# Mutating a minibinder against excinuclease ABC subunit C

The target is excinuclease ABC subunit C from Bradyrhizobium, possibly a single domain of it.

Target sequence: MSFFVYILASKRNGTLYIGVTNDLARRVGEHKAKLIPGFTRQYDVTLLVNFETFESVLEARSREHSLKRWRRAWKFKLIEDLNPDWRDLTDELNALAT

Starting binder sequence: DEKASRELRRLRRKIRRYIRSSSRSGRDSKEARKLRIAFRAFTYRKQKKILKELKKYEKENGGKLQLKHLRRVLREFKKRQ

Predicted starting complex, target first:
């Protein structure tokens, strides 16, 4: 079983949200459908712009806590290392699930 | 944590290099993006194994790696899940 630390954005250089899940495709779909109350629904933060994959929930939670303390500029650099154009990675992710 | 973070960056650079060198135009194609994302969906331990297997394919193909080889290796590792 894999655990994902993911980053949602409202737009390029926009508002960021960091979360953890064991089912990334479903969780991103729930955010986009506004099924999760809170920050991402309130500010329309739904673009999947980055994720990292771990074997344990403890590793994922530790990474999540670390990233939440990172400077905004460092998070942008991390995103751009994988995704220089800030593309919504949802389609690529959904293709993996099929 | 700092050691693991550097390891992840190294792995990400290696796969990006393979994808770039196997692209005909050297441009980031739709297929190259899909493969980069598929690679990131594996844990870092599996990413290391995938890179080791890609090195074998590279040697077997005269120092060149095609995107079809990357797709094949990723598909085989997905079956192990």
């Amino acid at each position: 079983m894999s655990f994902f630390v993911y980053i949602l954005a409202s737009k390029r250089n926009g508002t960021l949200y960091i979360g953890v899940t064991n089912d990334l495709a479903r969780r991103v779909g729930e955010h986009k459908a506004k099924l999760i109350p809170g920050f991402t629904r309130q500010y329309d933060v739904t673009l999947l712009v980055n994720f990292e994959t771990f074997e344990s929930v403890l590793e994922a939670r530790s990474r999540e806590h670390s990233l939440k303390r990172w400077r905004r500029a460092w998070k942008f650099k991390l995103i751009e290392d994988l995704n220089p154009d800030w593309r919504d990675l949802t389609d690529e992710l959904n293709a993996l699930a099929t | 944590d700092e050691k693991a973070s550097r390891e992840l960056r190294r792995l990400r650079r290696k796969i990006r290099r393979y994808i770039r060198s196997s692209s005909r135009s050297g441009r980031d194609s739709k297929e190259a993006r899909k493969l980069r994302i598929a690679f990131r969906a594996f844990t870092y331990r599996k990413q290391k194994k995938i890179l080791k297997e890609l090195k074998k394919y590279e040697k077997e193909n005269g120092g060149k790696l095609q995107l079809k080889h990357l797709r094949r290796v990723l598909r085989e590792f997905k079956k192990r899940q």

All structures and outcomes here are computed predictions, and none has been confirmed by experiment.

## Trial 1: R33Y, K78D

Binder R33, in helix 2, forms a salt bridge with target E92, while K78, in helix 4, hydrogen-bonds to the backbone of target L96. The double mutant comes out behind in the prediction, so the starting design remains the baseline. Y33 only grazes E92, D78 has no lasting contact, and the binder shifts position. Either lost interaction could be responsible.

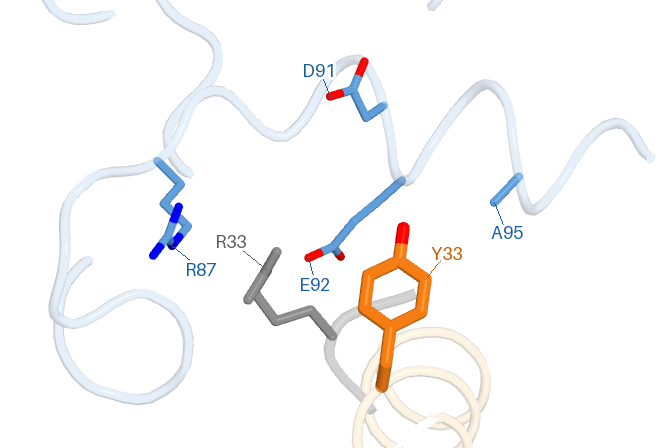
R33Y near target R87 and E92, with the old side chain gray, the new one orange and target residues blue. Dashes in these pictures mark polar contacts in a single prediction; the description keeps to bonds found in a majority of the models.

## Trial 2: A41Q, K78I

Binder A41, in helix 2, lightly touches target F4, F51, T53 and L96, and K78 bonds to the L96 backbone. Predicted affinity decreases. Q41 presses against F51 and L96, but I78 loses the bond, as do binder R40 with F51 and T43 with target E55. Glutamine may crowd this largely nonpolar spot.

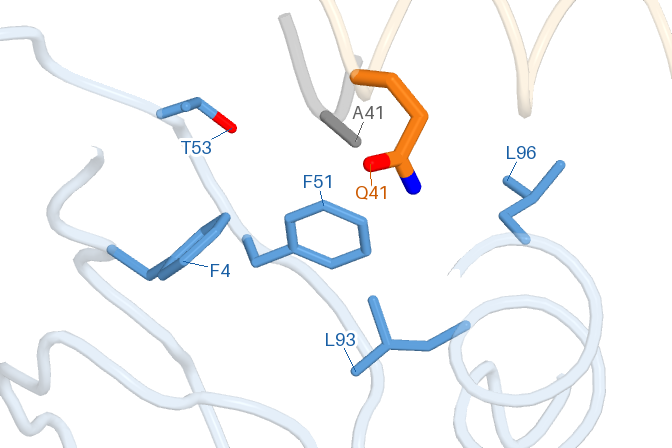
A41Q among target F4, F51, T53, L93 and L96.

## Trial 3: L8R, R40N

Binder L8, in helix 1, has no stable partner. R40, in helix 2, hydrogen-bonds to target N50, F51 and T53 and rests against L82. The pair is predicted to improve binding and enters the baseline. R8 reaches target F54, and N40 keeps the old contacts except N50. Binder R12 leaves target E52 for N50, F51, L78 and L82, perhaps using room freed by the shorter asparagine.

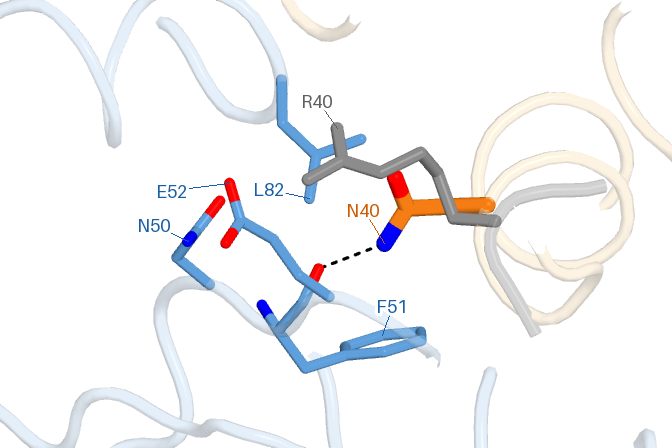
R40N beside target N50, F51, E52 and L82.

## Trial 4: E2D, R12N, N40G

In binder helix 1, E2 makes no lasting contact, while R12 hydrogen-bonds to target N50 and the F51 and L78 backbones. Binder N40 bonds to F51 and T53. Predicted affinity is lower, and the baseline stands. N12 lies against target D81 and L82 without those bonds, and G40 nearly loses touch. Glycine may also loosen the helix.

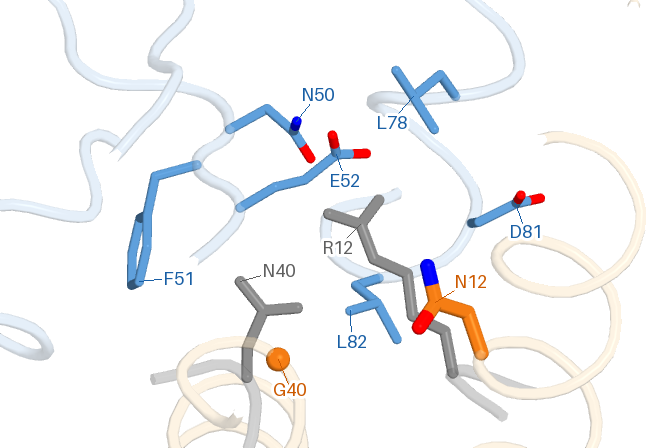
R12N and N40G near target N50, F51, D81 and L82.

## Trial 5: R12W, I37L

Binder R12 supplies the same hydrogen bonds, and I37, in helix 2, nestles among target F51, L82, L89 and E92. This variant comes out far behind in the prediction and is dropped. W12 keeps only the L82 contact, while L37 trades L82 and L89 for target L96. Lost bonding and altered side-chain branching could both contribute.

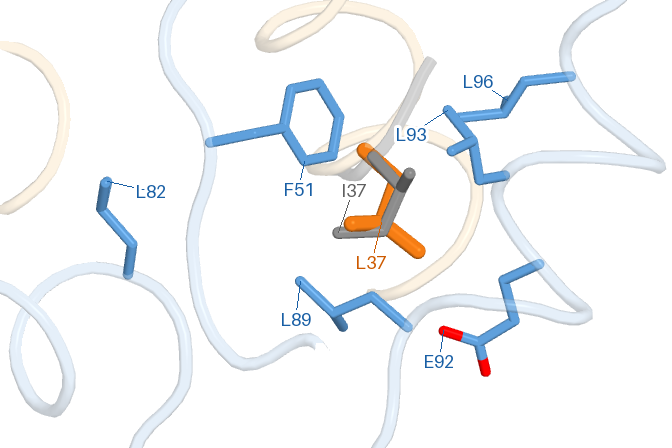
I37L among target F51, L82, L89, E92 and L96.

## Trial 6: R8L, R12T, N40R

Binder R8 rests on target F54, while R12 and N40 both bond to the target F51 backbone. Predicted affinity is essentially unchanged, so the baseline stays. L8 meets target E52 and T12 makes little contact, but R40 regains target N50 and binder D1 pairs with target R63. These gains may offset the loss of R12.

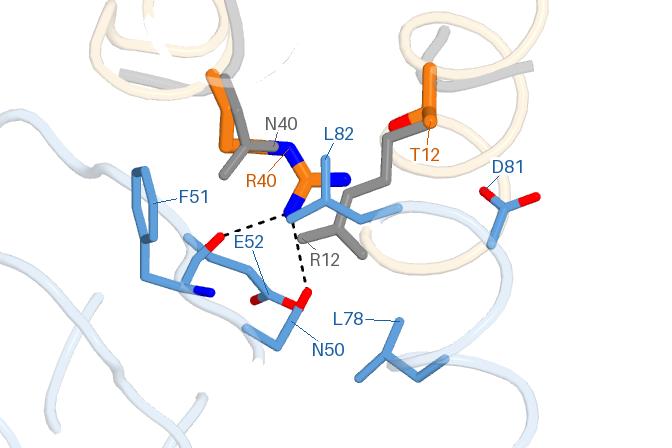
N40R and R12T near target N50, F51, D81 and L82.

## Trial 7: S5D, I37V

Binder S5, in helix 1, hydrogen-bonds to target R63, and I37 occupies the patch around target F51. Predicted affinity increases, and both mutations are carried forward. D5 forms a salt bridge with R63 and lies against target W70, while V37 gives up only target L82. Charge pairing is a plausible benefit, though its share cannot be separated from valine's.

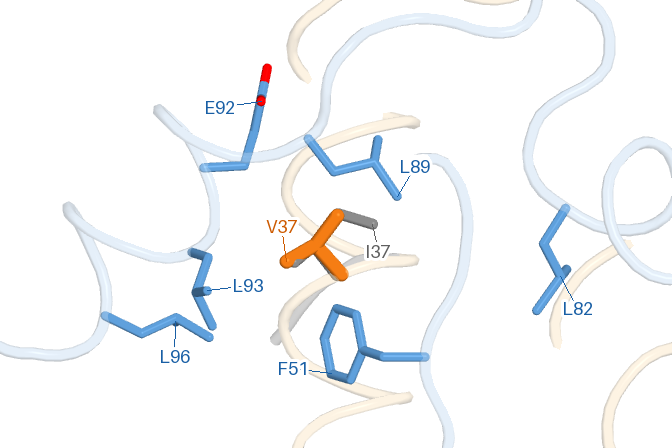
I37V among target F51, L82, L89 and E92.

## Trial 8: K34R, F42Y

Binder K34, in helix 2, lies against target E92, and loop residue F42 skims target T53. These conservative mutations are predicted to impair binding and are discarded. R34 draws back from E92, Y42 still only skims T53, and binder T43 loses its T53 contact. Such modest changes offer no clear explanation.

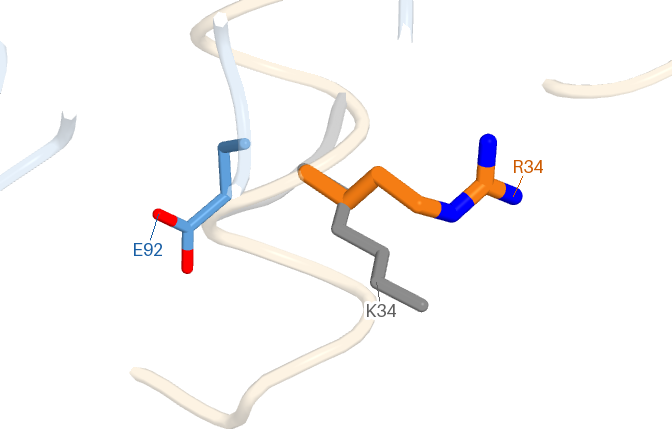
K34R beside target E92.

## Trial 9: R12L, D28S

Binder R12 now forms a salt bridge with target D81 and leans on L82. Binder loop residue D28 sits near the similarly charged target D85. The baseline stays ahead in the prediction. Neither new residue holds a contact, so losing the arginine probably costs more than easing the repulsion returns.

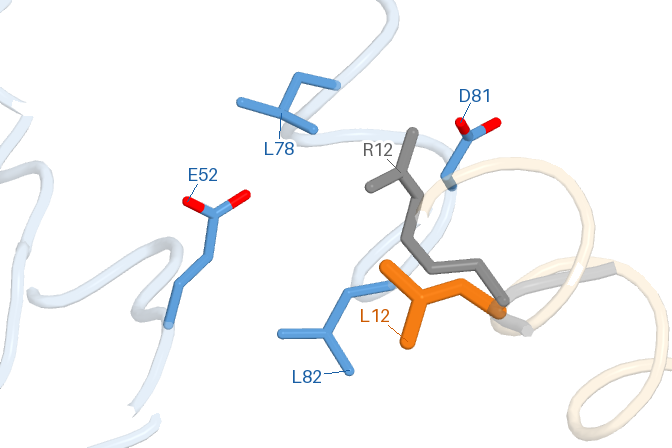
R12L near target E52, L78, D81 and L82.

## Trial 10: R8W, A41L

Binder R8 touches target F54 near the positive R63, while A41 brushes target F51, T53 and L96. With these mutations predicted affinity is lower, and neither is kept. W8 hydrogen-bonds to target E52, and L41 contacts target F4, F51, L93 and L96. The added contacts do not explain the decline, although both larger residues tried at 41 may fit poorly.

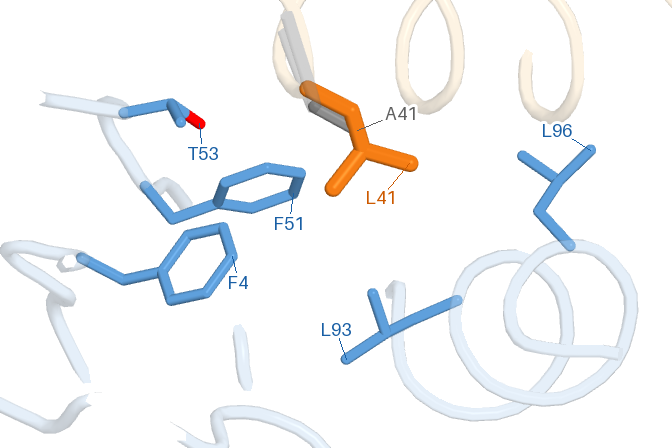
A41L among target F4, F51, L93 and L96.

## Trial 11: D28Y, V37M, R45L

Binder D28 neighbors target D85, V37 sits against target F51, L89 and E92, and R45, in helix 3, pairs with target E55. Predicted affinity decreases sharply, leaving the baseline in place. Y28 reaches target P84 and M37 keeps valine's partners, but L45 disengages. The lost salt bridge is a likely cost, and methionine's length may be another.

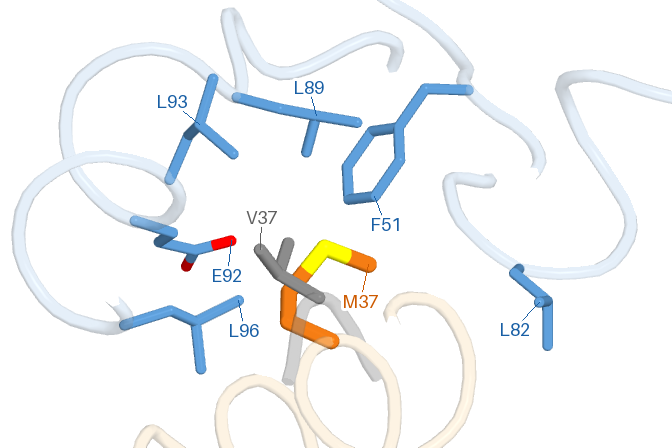
V37M among target F51, L89 and E92.

## Trial 12: D5P, R12S, F42I

Binder D5 and R12 form salt bridges with target R63 and D81 respectively, and F42 grazes target T53. The variant falls behind in the prediction and is set aside. P5 still touches target R63 and W70, while S12 and I42 make only faint contact. Removing the charge pairs probably accounts for the decline.

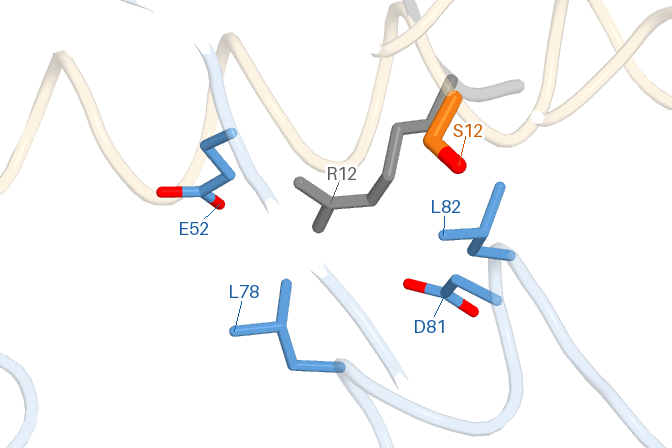
R12S near target E52, L78, D81 and L82.

## Trial 13: R16A, F39W, R71F

Binder R16, in helix 1, holds target D81 through a salt bridge and a backbone hydrogen bond. F39 in helix 2 and R71 in helix 4 have no regular partners. Predicted affinity is higher, making this the baseline. A16 and W39 merely brush the target, and F71 stays clear. Binder V37 gains target L93, while R8 leaves target F54. The binder may settle differently, but the contacts single out no mutation.

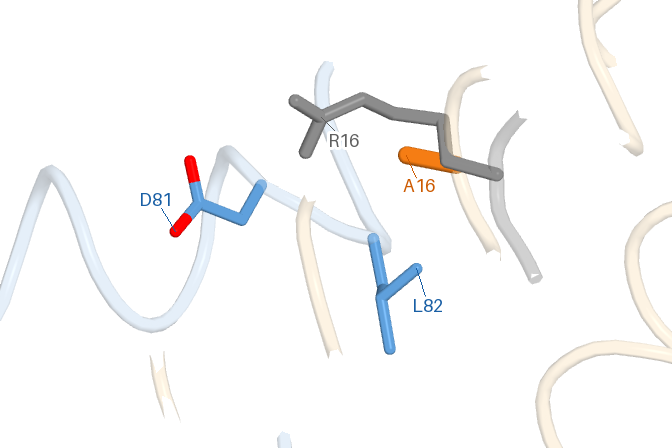
R16A beside target D81 and L82.

## Trial 14: R13D, T43D

Binder R13, in helix 1, sits near target K77, and loop residue T43 lies along target T53, F54 and E55. The prediction comes out about level, so the baseline is retained. D13 and D43 face the acidic target residues D81 and E55. Binder K46 now pairs with E55 and R45 switches to target E59, which may compensate.

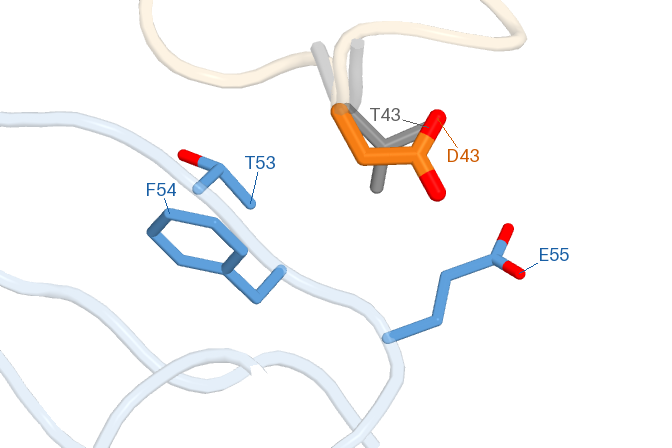
T43D beside target T53, F54 and E55.

## Trial 15: R8Q, R9E, I15L

In binder helix 1, R8 lies near target R63, R9 skims target K77 and D81, and I15 rests on target L82. Together the mutations are predicted to impair binding severely, and are rejected. Q8 makes little contact and L15 keeps L82, but E9 places negative charge beside D81. Repulsion may contribute, though D13 was tolerated near D81, so the size of the loss is unexplained.

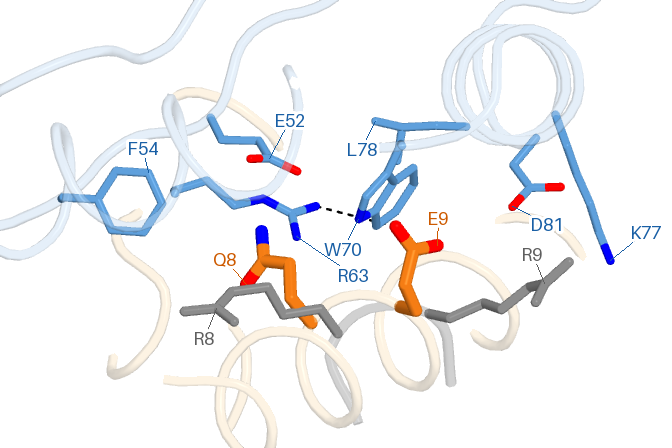
R9E and R8Q near target E52, R63, K77 and D81.

## Trial 16: V37T, A38Q, R45E

Binder V37 contacts target F51, L89, E92 and L93, its neighbor A38 grazes target L96, and R45 pairs with target E55. Predicted affinity decreases, and the baseline holds. Q38 gains firmer contact with L96, but T37 loses L89 and L93, and E45 disengages. Polar threonine probably suits the leucines poorly, and glutamate cannot replace the salt bridge.

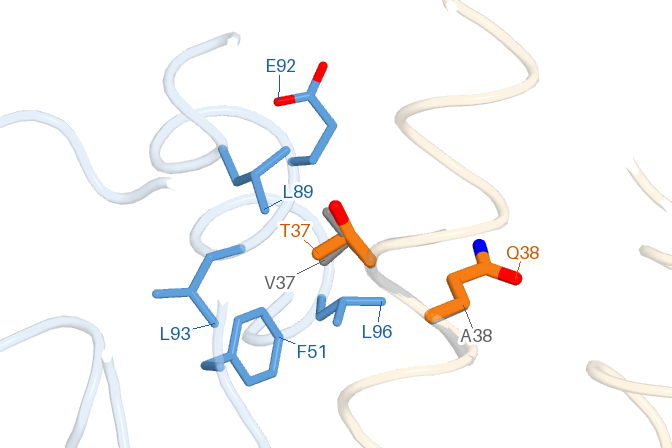
V37T and A38Q among target F51, L89, L93 and L96.

## Trial 17: R9N, A16G, R33A

Binder R9 and A16 lightly touch target D81, while R33 pairs with target E92 alongside R87. This combination comes out behind in the prediction and is not kept. N9 hydrogen-bonds to target R63, G16 remains peripheral, and A33 retains only R87. The missing E92 salt bridge is a plausible cause, as is glycine's flexibility within helix 1.

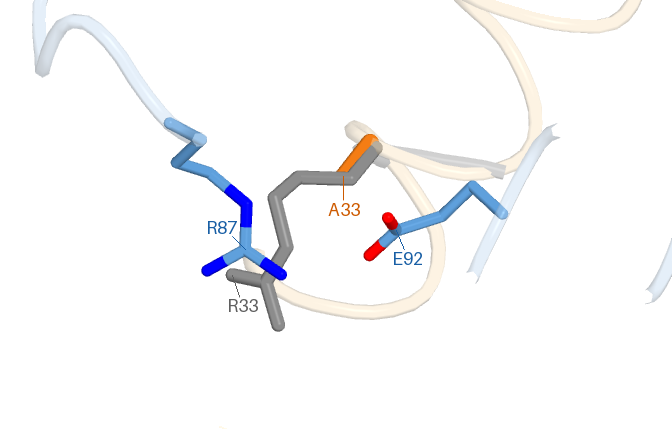
R33A beside target R87 and E92.

## What the predictions favor

The best design is that of trial 13, carrying S5D, L8R, R16A, I37V, F39W, R40N and R71F. Its predicted affinity is far higher than the starting design's, and its interface is modelled with confidence.

Final binder sequence: DEKADRERRRLRRKIARYIRSSSRSGRDSKEARKLRVAWNAFTYRKQKKILKELKKYEKENGGKLQLKHLFRVLREFKKRQ

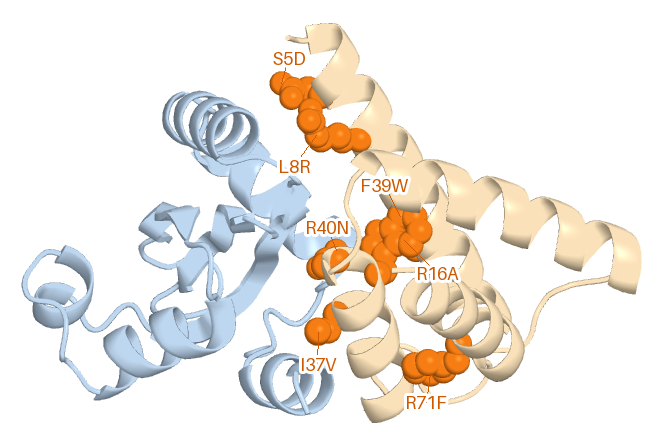
The final complex, with the target pale blue, the binder pale orange and side chains that differ from the start as orange spheres.

Because mutations came in groups, preferences at single positions are inferences. At the center, the predictions favor a compact, branched, nonpolar residue at binder position 37, with valine fitting against target F51, L89 and L93. Nearby they favor a small alanine at 41 and asparagine at 40, against target F51 and T53. Binder I15 and R36 cover target L82, and T43 lies along target T53 to E55.

Around this center, they favor complementary charges: binder D5 with target R63, and binder R12, R33 and R45 with target D81, E92 and E55 respectively. Not every salt bridge is needed, since binder R16 gives way to alanine, but replacing R12 is tolerated only in the variant that restores R40 and L8.

The predictions weigh against longer or polar side chains at binder position 37, extra bulk at 41, glycine or proline in the contacting helices, and removal of the arginines at 33 and 45.